Engineer: The target is an HPr domain-containing protein from Bacillaceae, and the binder is a nanobody.

Target sequence: MVLKTIQLNRKSGLDSRAINQLVQVTSQFESDIYLTYNGHKVNCKSIMGVLSLAIPNNAEISLEASGSDDREALKQLIETIETLN

Starting nanobody: QVQLVESGGGLVQAGGSLRLSCAASGSISGIRVMGWYRQAPGKERELVAAIVLASGTGYYADSVKGRFTISRDNAKNTVYLQMNSLKPEDTAVYYCAAADILRNRDYWGQGTQVTVSS

Predicted structure:
């Protein structure tokens, strides 16, 4: 299991387009992947789950991956988020 | 317990329109997102559209963008899927779904059949 806390960039960090890209990346991996914001934890492979967090601009979020490919999953997930802003 | 009641499915010719409704009732205080999945015979269930109830922000699968519109009426705890320019490949059972952030689970309707004839 790996865990990373990151600070999102402002503006369109996790709009619906960004969430779709995130879920496409996470769905490539066997690991369980979770996103936590403001005390609520959701399956990061679920578009509806991530949307339900209503993550604002410049939010601090935590990412957790657990499984055989968890390190690569988290690495690619973080890279995807950094590309979004 | 959350109940989701779908309506509005049916048979329509290609190019036509249908409007689906889904009313939520019960212990709904944790429901932040509602939406529609569909499942065609022999295929996996896929998310079609979803809406954040508080903001009205919508998500659409690429296959339906520009043709389908999701909306909500929070006073009635109801979401709607307006399906325009329907194609035979839209034929599926459409399931209303709701994401409960407090219980970290999803709830599902019984499904409504949409059939688009060529």
């Amino acid at each position: 299991m790996v865990l990373k806390t990151i600070q999102l960039n402002r503006k369109s960090g996790l709009d619906s387009r960004a969430i779709n890209q995130l879920v496409q990346v996470t769905s490539q991996f066997e690991s369980d992947i979770y996103l936590t914001y403001n005390g609520h934890k959701v399956n990061c492979k679920s578009i509806m789950g991530v949307l339900s967090l209503a993550i604002p601009n410049n939010a601090e979020i935590s990412l957790e991956a657990s499984g055989s490919d968890d390190r690569e999953a988290l690495k690619q997930l973080i890279e995807t988020i950094e590309t979004l802003n | 317990q959350v109940q989701l009641v779908e309506s509005g499915g049916g048979l329509v010719q290609a190019g036509g329109s249908l409007r689906l409704s889904c009313a939520a009732s019960g212990s709904i205080s944790g429901i932040r997102v509602m939406g529609w999945y569909r499942q065609a015979p022999g295929k996996e269930r896929e998310l079609v559209a979803a809406i954040v109830l508080a903001s009205g922000t919508g998500y659409y699968a690429d296959s339906v963008k520009g043709r389908f519109t999701i909306s909500r009426d929070n006073a009635k705890n109801t979401v709607y899927l307006q399906m325009n320019s329907l194609k035979p490949e839209d034929t599926a059972v459409y399931y209303c779904a709701a994401a409960d952030i407090l219980r970290n689970r999803d709830y599902w309707g019984q499904g409504t059949q949409v059939t688009v004839s060529s």

What is the site like?

Analyst: It combines target helix residues, including Asn20, Ile47, Met48, Leu51 and Ser52, with a strand running from His40 to Asn43. Every structure and outcome here is computed, and nothing is measured. Numbering is sequential along each chain, with no antibody scheme.

Engineer: The first variant has histidine in place of Ala99, a binder CDR3 residue resting against the target's Met48. Is it expected to bind less well than the start?

Analyst: No, better binding is expected. His99 keeps Met48 and reaches the target's Gly49, while binder Ile101 gains contact with Ser52. The ring probably fills space that alanine leaves empty. This becomes the incumbent, the design that new mutations build on.

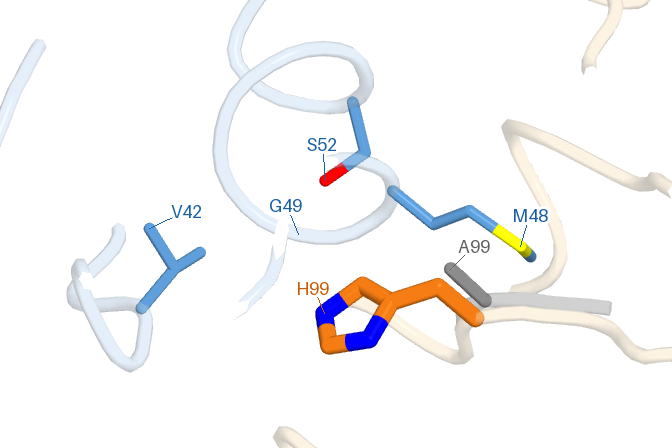
Histidine in place of Ala99 near Met48, Gly49 and Ser52, with the old side chain gray, the new one orange and target residues blue. Only one of the repeated predictions is pictured each time, with dashes for its possible hydrogen bonds; the description keeps to bonds found in a majority of the models.

Engineer: Next come leucine in place of Ala50, asparagine in place of Tyr59 and tyrosine in place of Ala97. In CDR2, Ala50 grazes the target's Met48 and Leu51, while Tyr59 lies against Ser16, Asn20 and Ile47, hydrogen bonding to Asn20. Ala97 meets Met48. Is association disrupted?

Analyst: Yes, severely, in the prediction, and no reliable binding arrangement emerges. Crowding around Met48 or losing the ring at 59 could be responsible.

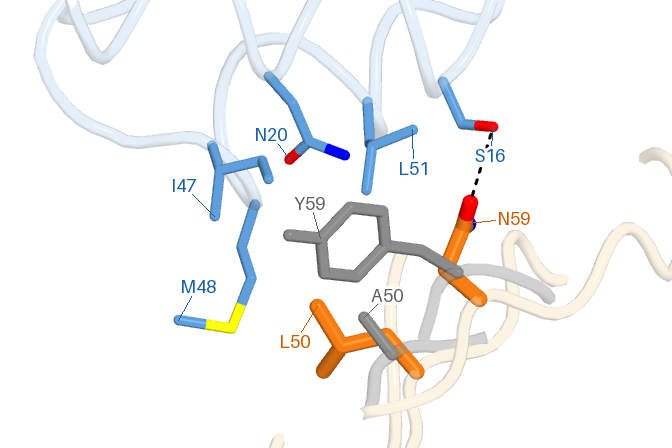
Asparagine in place of Tyr59 and leucine in place of Ala50, with target Asn20, Ile47, Met48 and Leu51.

Engineer: Suppose we have tyrosine in place of Ala50, serine in place of Ile101 and proline in place of Asp106. Ile101 contacts the target's His40, Ser52 and Leu53, and Asp106 skims Ser46. Is this predicted to be a poorer binder?

Analyst: Yes, a far poorer one is predicted, with no dependable placement on the target. Added bulk at 50, lost hydrophobic surface at 101 and a constrained CDR3 backbone are all possible causes.

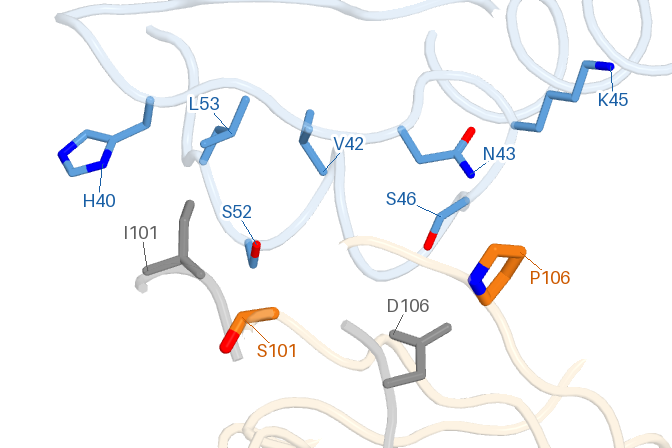
Serine in place of Ile101 and proline in place of Asp106, with target His40, Ser46, Ser52 and Leu53.

Engineer: Take isoleucine in place of Val52, alanine in place of His99 and aspartate in place of Asn104. Binder Val52 brushes the target's Leu51, His99 covers Met48 and Gly49, and Asn104 hydrogen bonds to the Lys41 backbone. Does this variant retain less predicted affinity than the incumbent?

Analyst: Yes, it is predicted to retain less. Ile52 still only brushes Leu51, Asp104 bonds to the Asn43 backbone instead, and Ala99 loses Gly49. Binder Asp62 gains a salt bridge to Arg17, but Tyr59 loses its hydrogen bond. Undoing the histidine plausibly contributes.

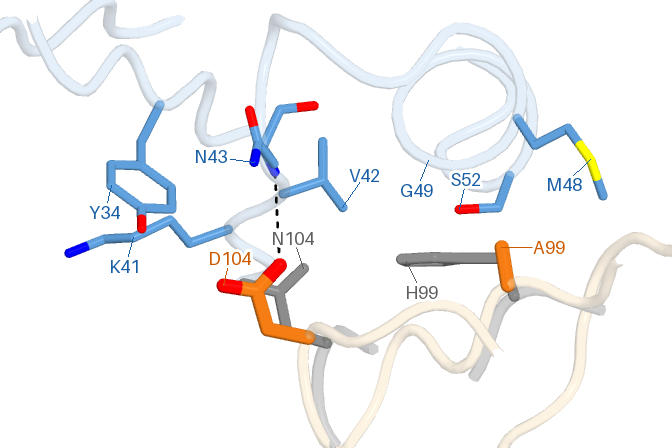
Alanine in place of His99 and aspartate in place of Asn104, with target Lys41, Asn43, Met48 and Gly49.

Engineer: Now tyrosine in place of Arg32, alanine in place of Val33 and valine in place of Ala98. In CDR1, Arg32 meets the target's Ser52, and Val33 meets Met48, Leu51 and Ser52. Ala98 grazes Met48. Is weaker binding predicted?

Analyst: No, comparable binding is predicted, and the incumbent stays. Tyr32 keeps Ser52, Ala33 keeps only Leu51, and Val98 remains peripheral. Contact with Met48 thins, perhaps offset by a new hydrogen bond from the binder's Gly58 backbone to Ser16.

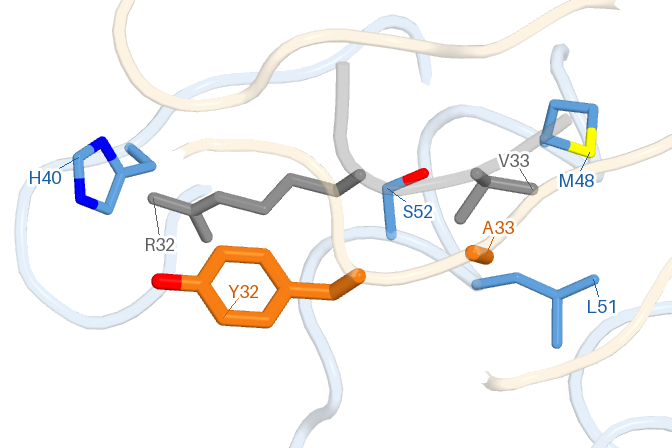
Alanine in place of Val33 and tyrosine in place of Arg32, with target Met48, Leu51 and Ser52.

Engineer: What about leucine in place of Ala97, threonine in place of Ile101 and glutamate in place of Leu102? Ala97 sits against the target's Met48, Ile101 spans His40, Ser52 and Leu53, and Leu102 skims His40. Is association disrupted?

Analyst: Yes, it is predicted to weaken. Leu97 keeps Met48, though the binder's framework Leu47 loses it, and Glu102 stays marginal. Thr101 hydrogen bonds to Ser52 but gives up His40 and Leu53, so a polar bond may be poor compensation for that packing.

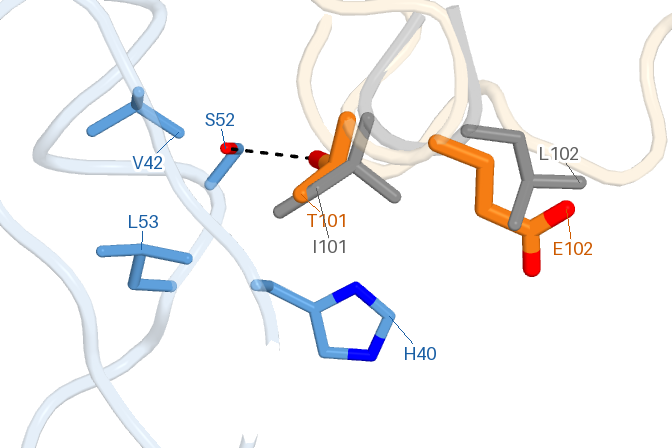
Threonine in place of Ile101 and glutamate in place of Leu102, with target His40, Ser52 and Leu53.

Engineer: Suppose the only mutation is aspartate in place of Asn104, which bonds to the target's Lys41 backbone. Is the binder expected to be poorer?

Analyst: No, it is predicted to be about as good, so the incumbent stands. Asp104 bonds to the Asn43 backbone and leans on Val42 and Asn43, while binder Tyr59 loses its bond to Asn20. The strand seems to accept either short polar side chain.

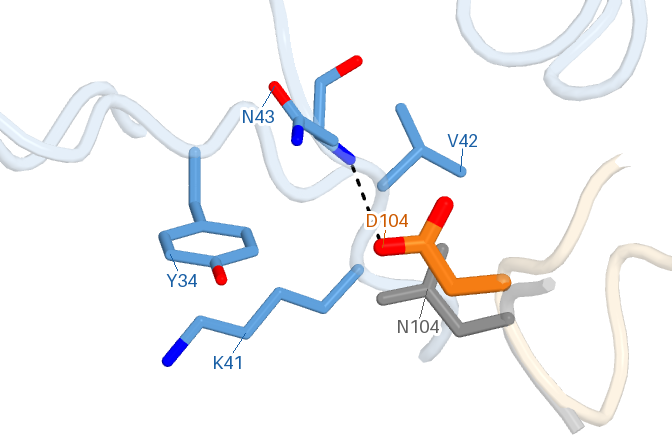
Aspartate in place of Asn104, with target Lys41, Val42 and Asn43.

Engineer: Consider asparagine in place of Arg32, threonine in place of Ile101 and arginine in place of Leu102. Arg32 contacts the target's Ser52, Ile101 contacts His40, Ser52 and Leu53, and Leu102 grazes His40. Is less affinity predicted to remain?

Analyst: Yes, less is expected. Asn32 keeps Ser52, Arg102 finds no lasting partner, and Thr101 holds only a hydrogen bond to Ser52. That again suggests position 101 suits a nonpolar side chain, though threonine is not isolated.

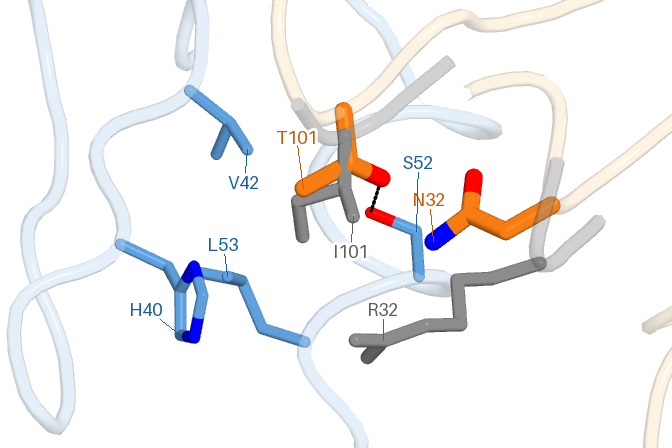
Threonine in place of Ile101 and asparagine in place of Arg32, with target His40, Ser52 and Leu53.

Engineer: Here is leucine in place of Arg32, methionine in place of Ala50 and glutamine in place of His99. Arg32 meets the target's Ser52, Ala50 skims Met48 and Leu51, and His99 covers Met48 and Gly49. Is this variant expected to bind less well?

Analyst: Yes, much weaker binding is predicted, and the complex has no convincing geometry. Every enlargement of Ala50 so far accompanies this result, hinting at little room there, but always alongside other mutations.

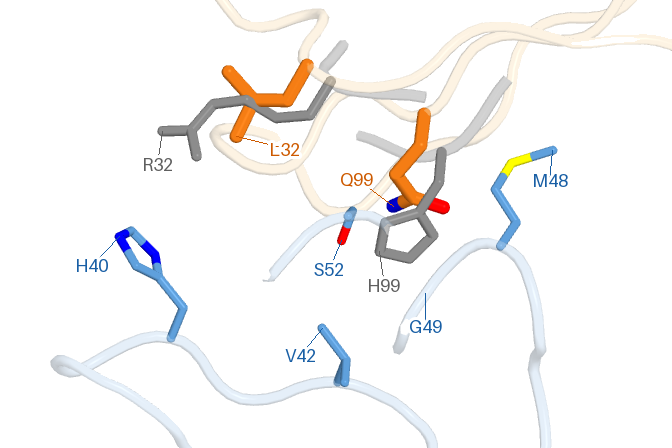
Glutamine in place of His99 and leucine in place of Arg32, with target Met48, Gly49 and Ser52.

Engineer: Then alanine in place of Gly35, lysine in place of His99 and proline in place of Leu102. Gly35 brushes the target's Met48, His99 lies over Met48 and Gly49, and Leu102 brushes His40. Is association disrupted?

Analyst: Yes, the prediction is for weaker association. Ala35 and Pro102 stay marginal, and Lys99 touches Met48 and Ser52 but misses Gly49. Binder Leu47 loses Met48, and Asn104 loses its backbone bond. A flexible chain may substitute poorly for the flat ring.

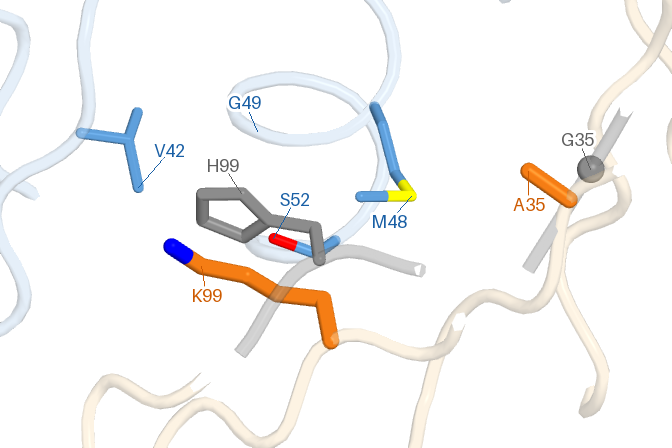
Lysine in place of His99 and alanine in place of Gly35, with target Met48, Gly49 and Ser52.

Engineer: Suppose we have threonine in place of Arg32, tryptophan in place of Ala97 and leucine in place of His99. The old residues meet the target's Ser52, Met48, and Met48 with Gly49, respectively. Is this predicted to be a poorer binder?

Analyst: Yes, far poorer by prediction, with no trustworthy docking. Tryptophan may be too large beside Met48, although losing the histidine could also matter.

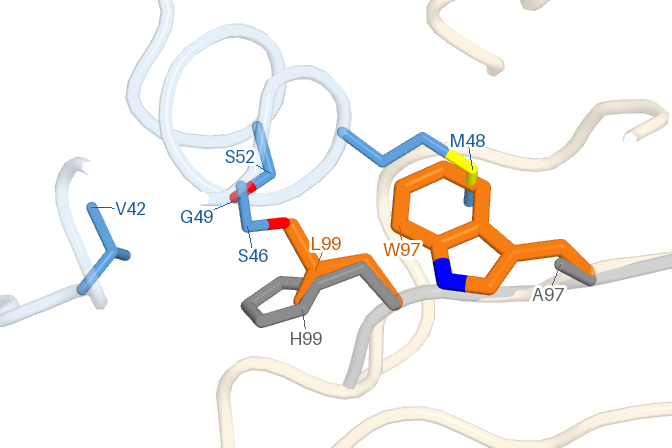
Leucine in place of His99 and tryptophan in place of Ala97, laid onto the earlier design's pose, with target Met48, Gly49 and Ser52.

Engineer: With only phenylalanine in place of Ala97, next to the target's Met48, is less computed affinity retained?

Analyst: Yes, far less is predicted, and no credible bound structure appears. Here the ring alone is responsible. It probably takes space that Met48 needs, which also fits the tyrosine and tryptophan variants.

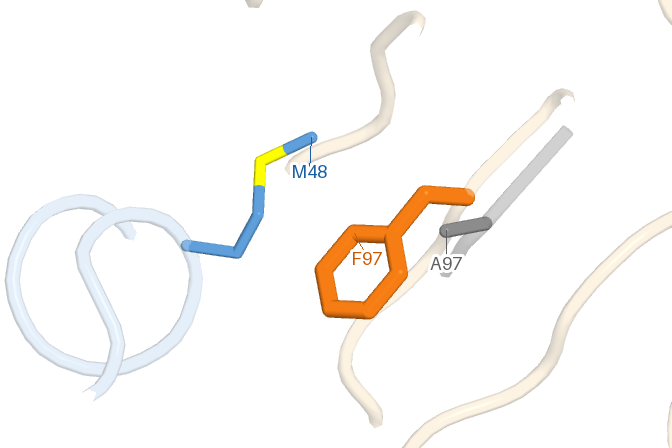
Phenylalanine in place of Ala97, with target Met48.

Engineer: And valine in place of Ile101, which spans the target's His40, Ser52 and Leu53? Is it expected to bind less well than the incumbent?

Analyst: Yes, weaker binding is predicted. Val101 only grazes Ser52, and binder Tyr59 gains Leu51 but loses its hydrogen bond. In this setting, the shorter side chain apparently falls short of the patch.

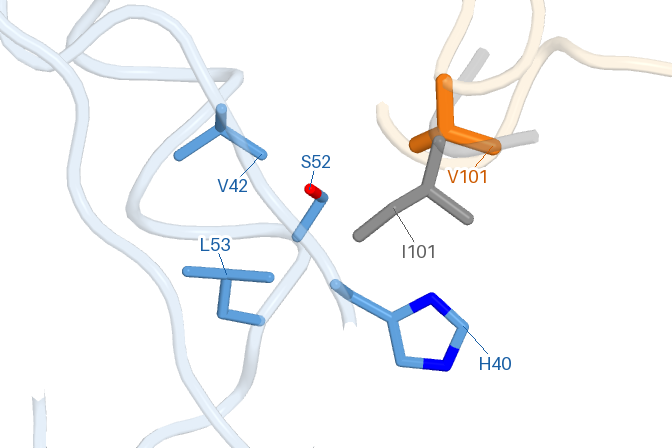
Valine in place of Ile101, with target His40, Ser52 and Leu53.

Engineer: Take phenylalanine in place of Tyr59, aspartate in place of Asn104 and lysine in place of Asp106. Tyr59 covers the target's Ser16, Asn20 and Ile47 and bonds to Asn20, Asn104 bonds to the Lys41 backbone, and Asp106 skims Ser46. Is association disrupted?

Analyst: No, it is predicted to be promoted, and this becomes the incumbent. Phe59 gives up the hydrogen bond but keeps those neighbors and adds Leu51. Asp104 engages Val42 and the Asn43 backbone, while Lys106 grazes Ser46 and Met48. Binder His99 now bonds to the target's Ser52, and Arg32 to that serine's backbone. Since aspartate alone is neutral, the gain probably involves Phe59, Lys106 or the combination.

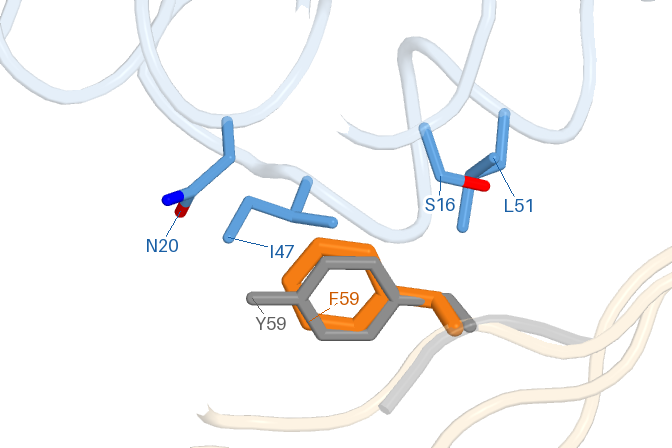
Phenylalanine in place of Tyr59, with target Ser16, Asn20, Ile47 and Leu51.

Engineer: Suppose that incumbent has glutamine in place of Arg32, glutamine in place of His99 and serine in place of Lys106. Arg32 and His99 bond to the target's Ser52, and Lys106 brushes Ser46 and Met48. Is it predicted to be a poorer binder?

Analyst: Yes, a much poorer one is expected. Both glutamines touch Ser52 without bonding to it, Gln99 misses Gly49, and Ser106 has no stable contact. Binder Asp104 also lets go of the strand. Losing these polar anchors together likely explains the drop.

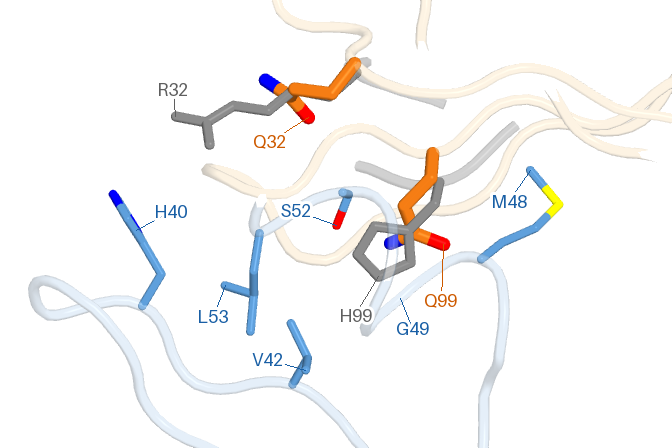
Glutamine in place of both His99 and Arg32, with target Met48, Gly49 and Ser52.

Engineer: Now valine in place of Ala98, valine in place of Ile101 and methionine in place of Leu102. Ala98 grazes the target's Met48, Ile101 spans His40, Ser52 and Leu53, and Leu102 skims His40. Is this variant expected to retain less affinity?

Analyst: Yes, less is predicted. Met102 settles against His40, but Val101 keeps only Ser52, and His99 loses its hydrogen bond. Binder residues 97 and 99 both lose Met48, as in the earlier Val98 variant, so that still peripheral valine may shift the loop.

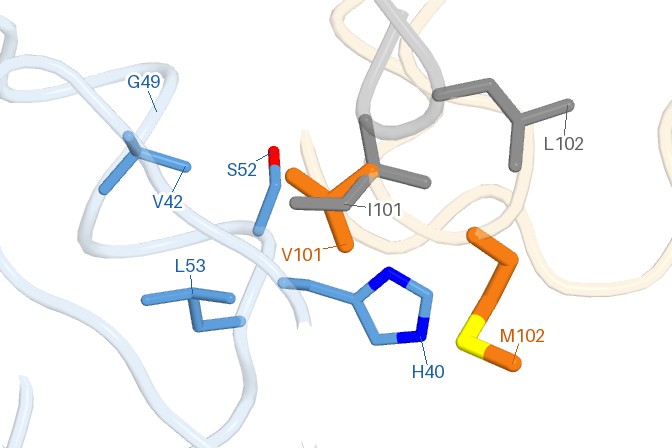
Valine in place of Ile101 and methionine in place of Leu102, with target His40, Ser52 and Leu53.

Engineer: Consider serine in place of Gly30, valine in place of Ala97 and valine in place of Ile101. Gly30 has no regular partner, Ala97 meets the target's Met48, and Ile101 meets His40, Ser52 and Leu53. Is weaker binding predicted?

Analyst: No, better binding is predicted, making this the incumbent. Ser30 stays out of contact, Val101 holds His40 and Ser52, and both Val97 and Lys106 press against Met48. Modest growth at 97 may give a snugger fit. Val101 alone is unfavorable in an earlier background, and the contacts do not settle which mutation helps.

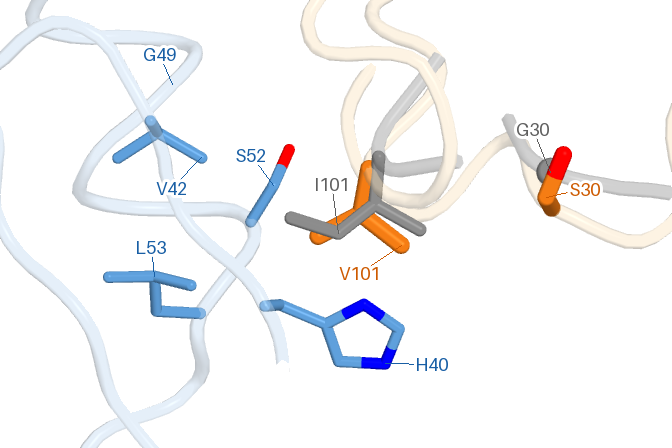
Valine in place of Ile101 and serine in place of Gly30, with target His40, Ser52 and Leu53.

Engineer: Does glycine in place of Val52, the binder residue resting on the target's Leu51, disrupt association?

Analyst: Yes, association is predicted to suffer. Gly52 makes no sustained contact, and binder Arg32 loses its hydrogen bonds to His40 and the target's Ser52 backbone. Valine probably both covers Leu51 and supports the neighboring loop.

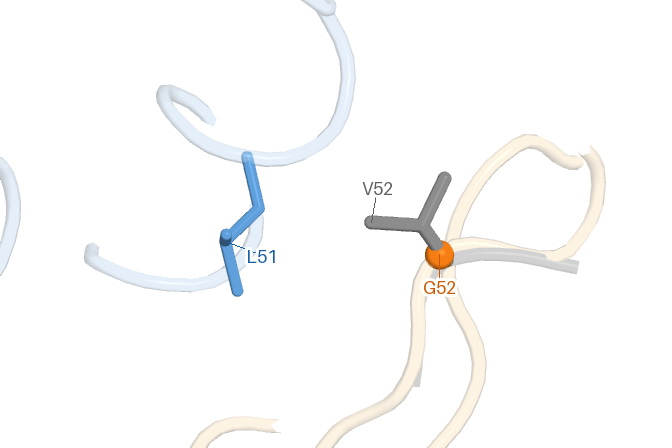
Glycine in place of Val52, with target Leu51.

Engineer: Which design comes out best overall?

Analyst: The one carrying Ser30, Phe59, Val97, His99, Val101, Asp104 and Lys106. It is predicted to bind far better than the start, with a confidently modelled interface.

Final nanobody: QVQLVESGGGLVQAGGSLRLSCAASGSISSIRVMGWYRQAPGKERELVAAIVLASGTGFYADSVKGRFTISRDNAKNTVYLQMNSLKPEDTAVYYCVAHDVLRDRKYWGQGTQVTVSS

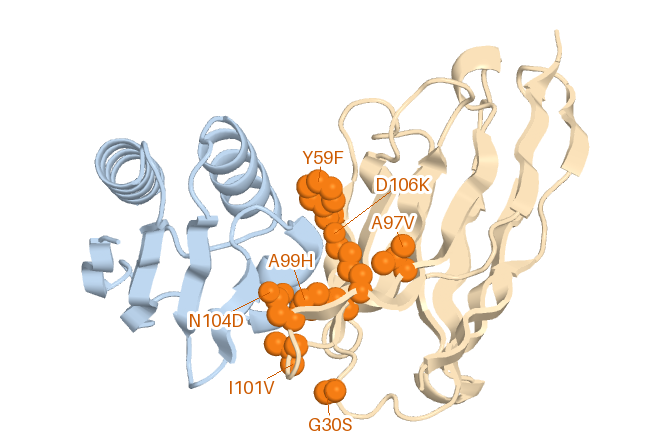
The whole final complex, with the target pale blue, the binder pale orange and side chains that differ from the start as orange spheres.

Engineer: What does this target want from a binder?

Analyst: The predictions favor a close, largely nonpolar enclosure of the target's Met48, built from binder Val33, Tyr37, Leu47, Val97, His99 and Lys106. They favor valine at binder position 52 against Leu51, and an aromatic ring at 59 over Ser16, Asn20 and Ile47, where the hydroxyl seems dispensable. Around the target's Ser52 they favor hydrogen bonds from His99 and Arg32, with a branched nonpolar residue at 101 reaching His40. A short polar residue at 104 suits the strand backbone.

The clearest things to avoid are an aromatic ring at binder position 97 and glycine at 52. Enlarging Ala50, replacing His99 and making 101 polar also look unfavorable, though that evidence comes mostly from combined mutations.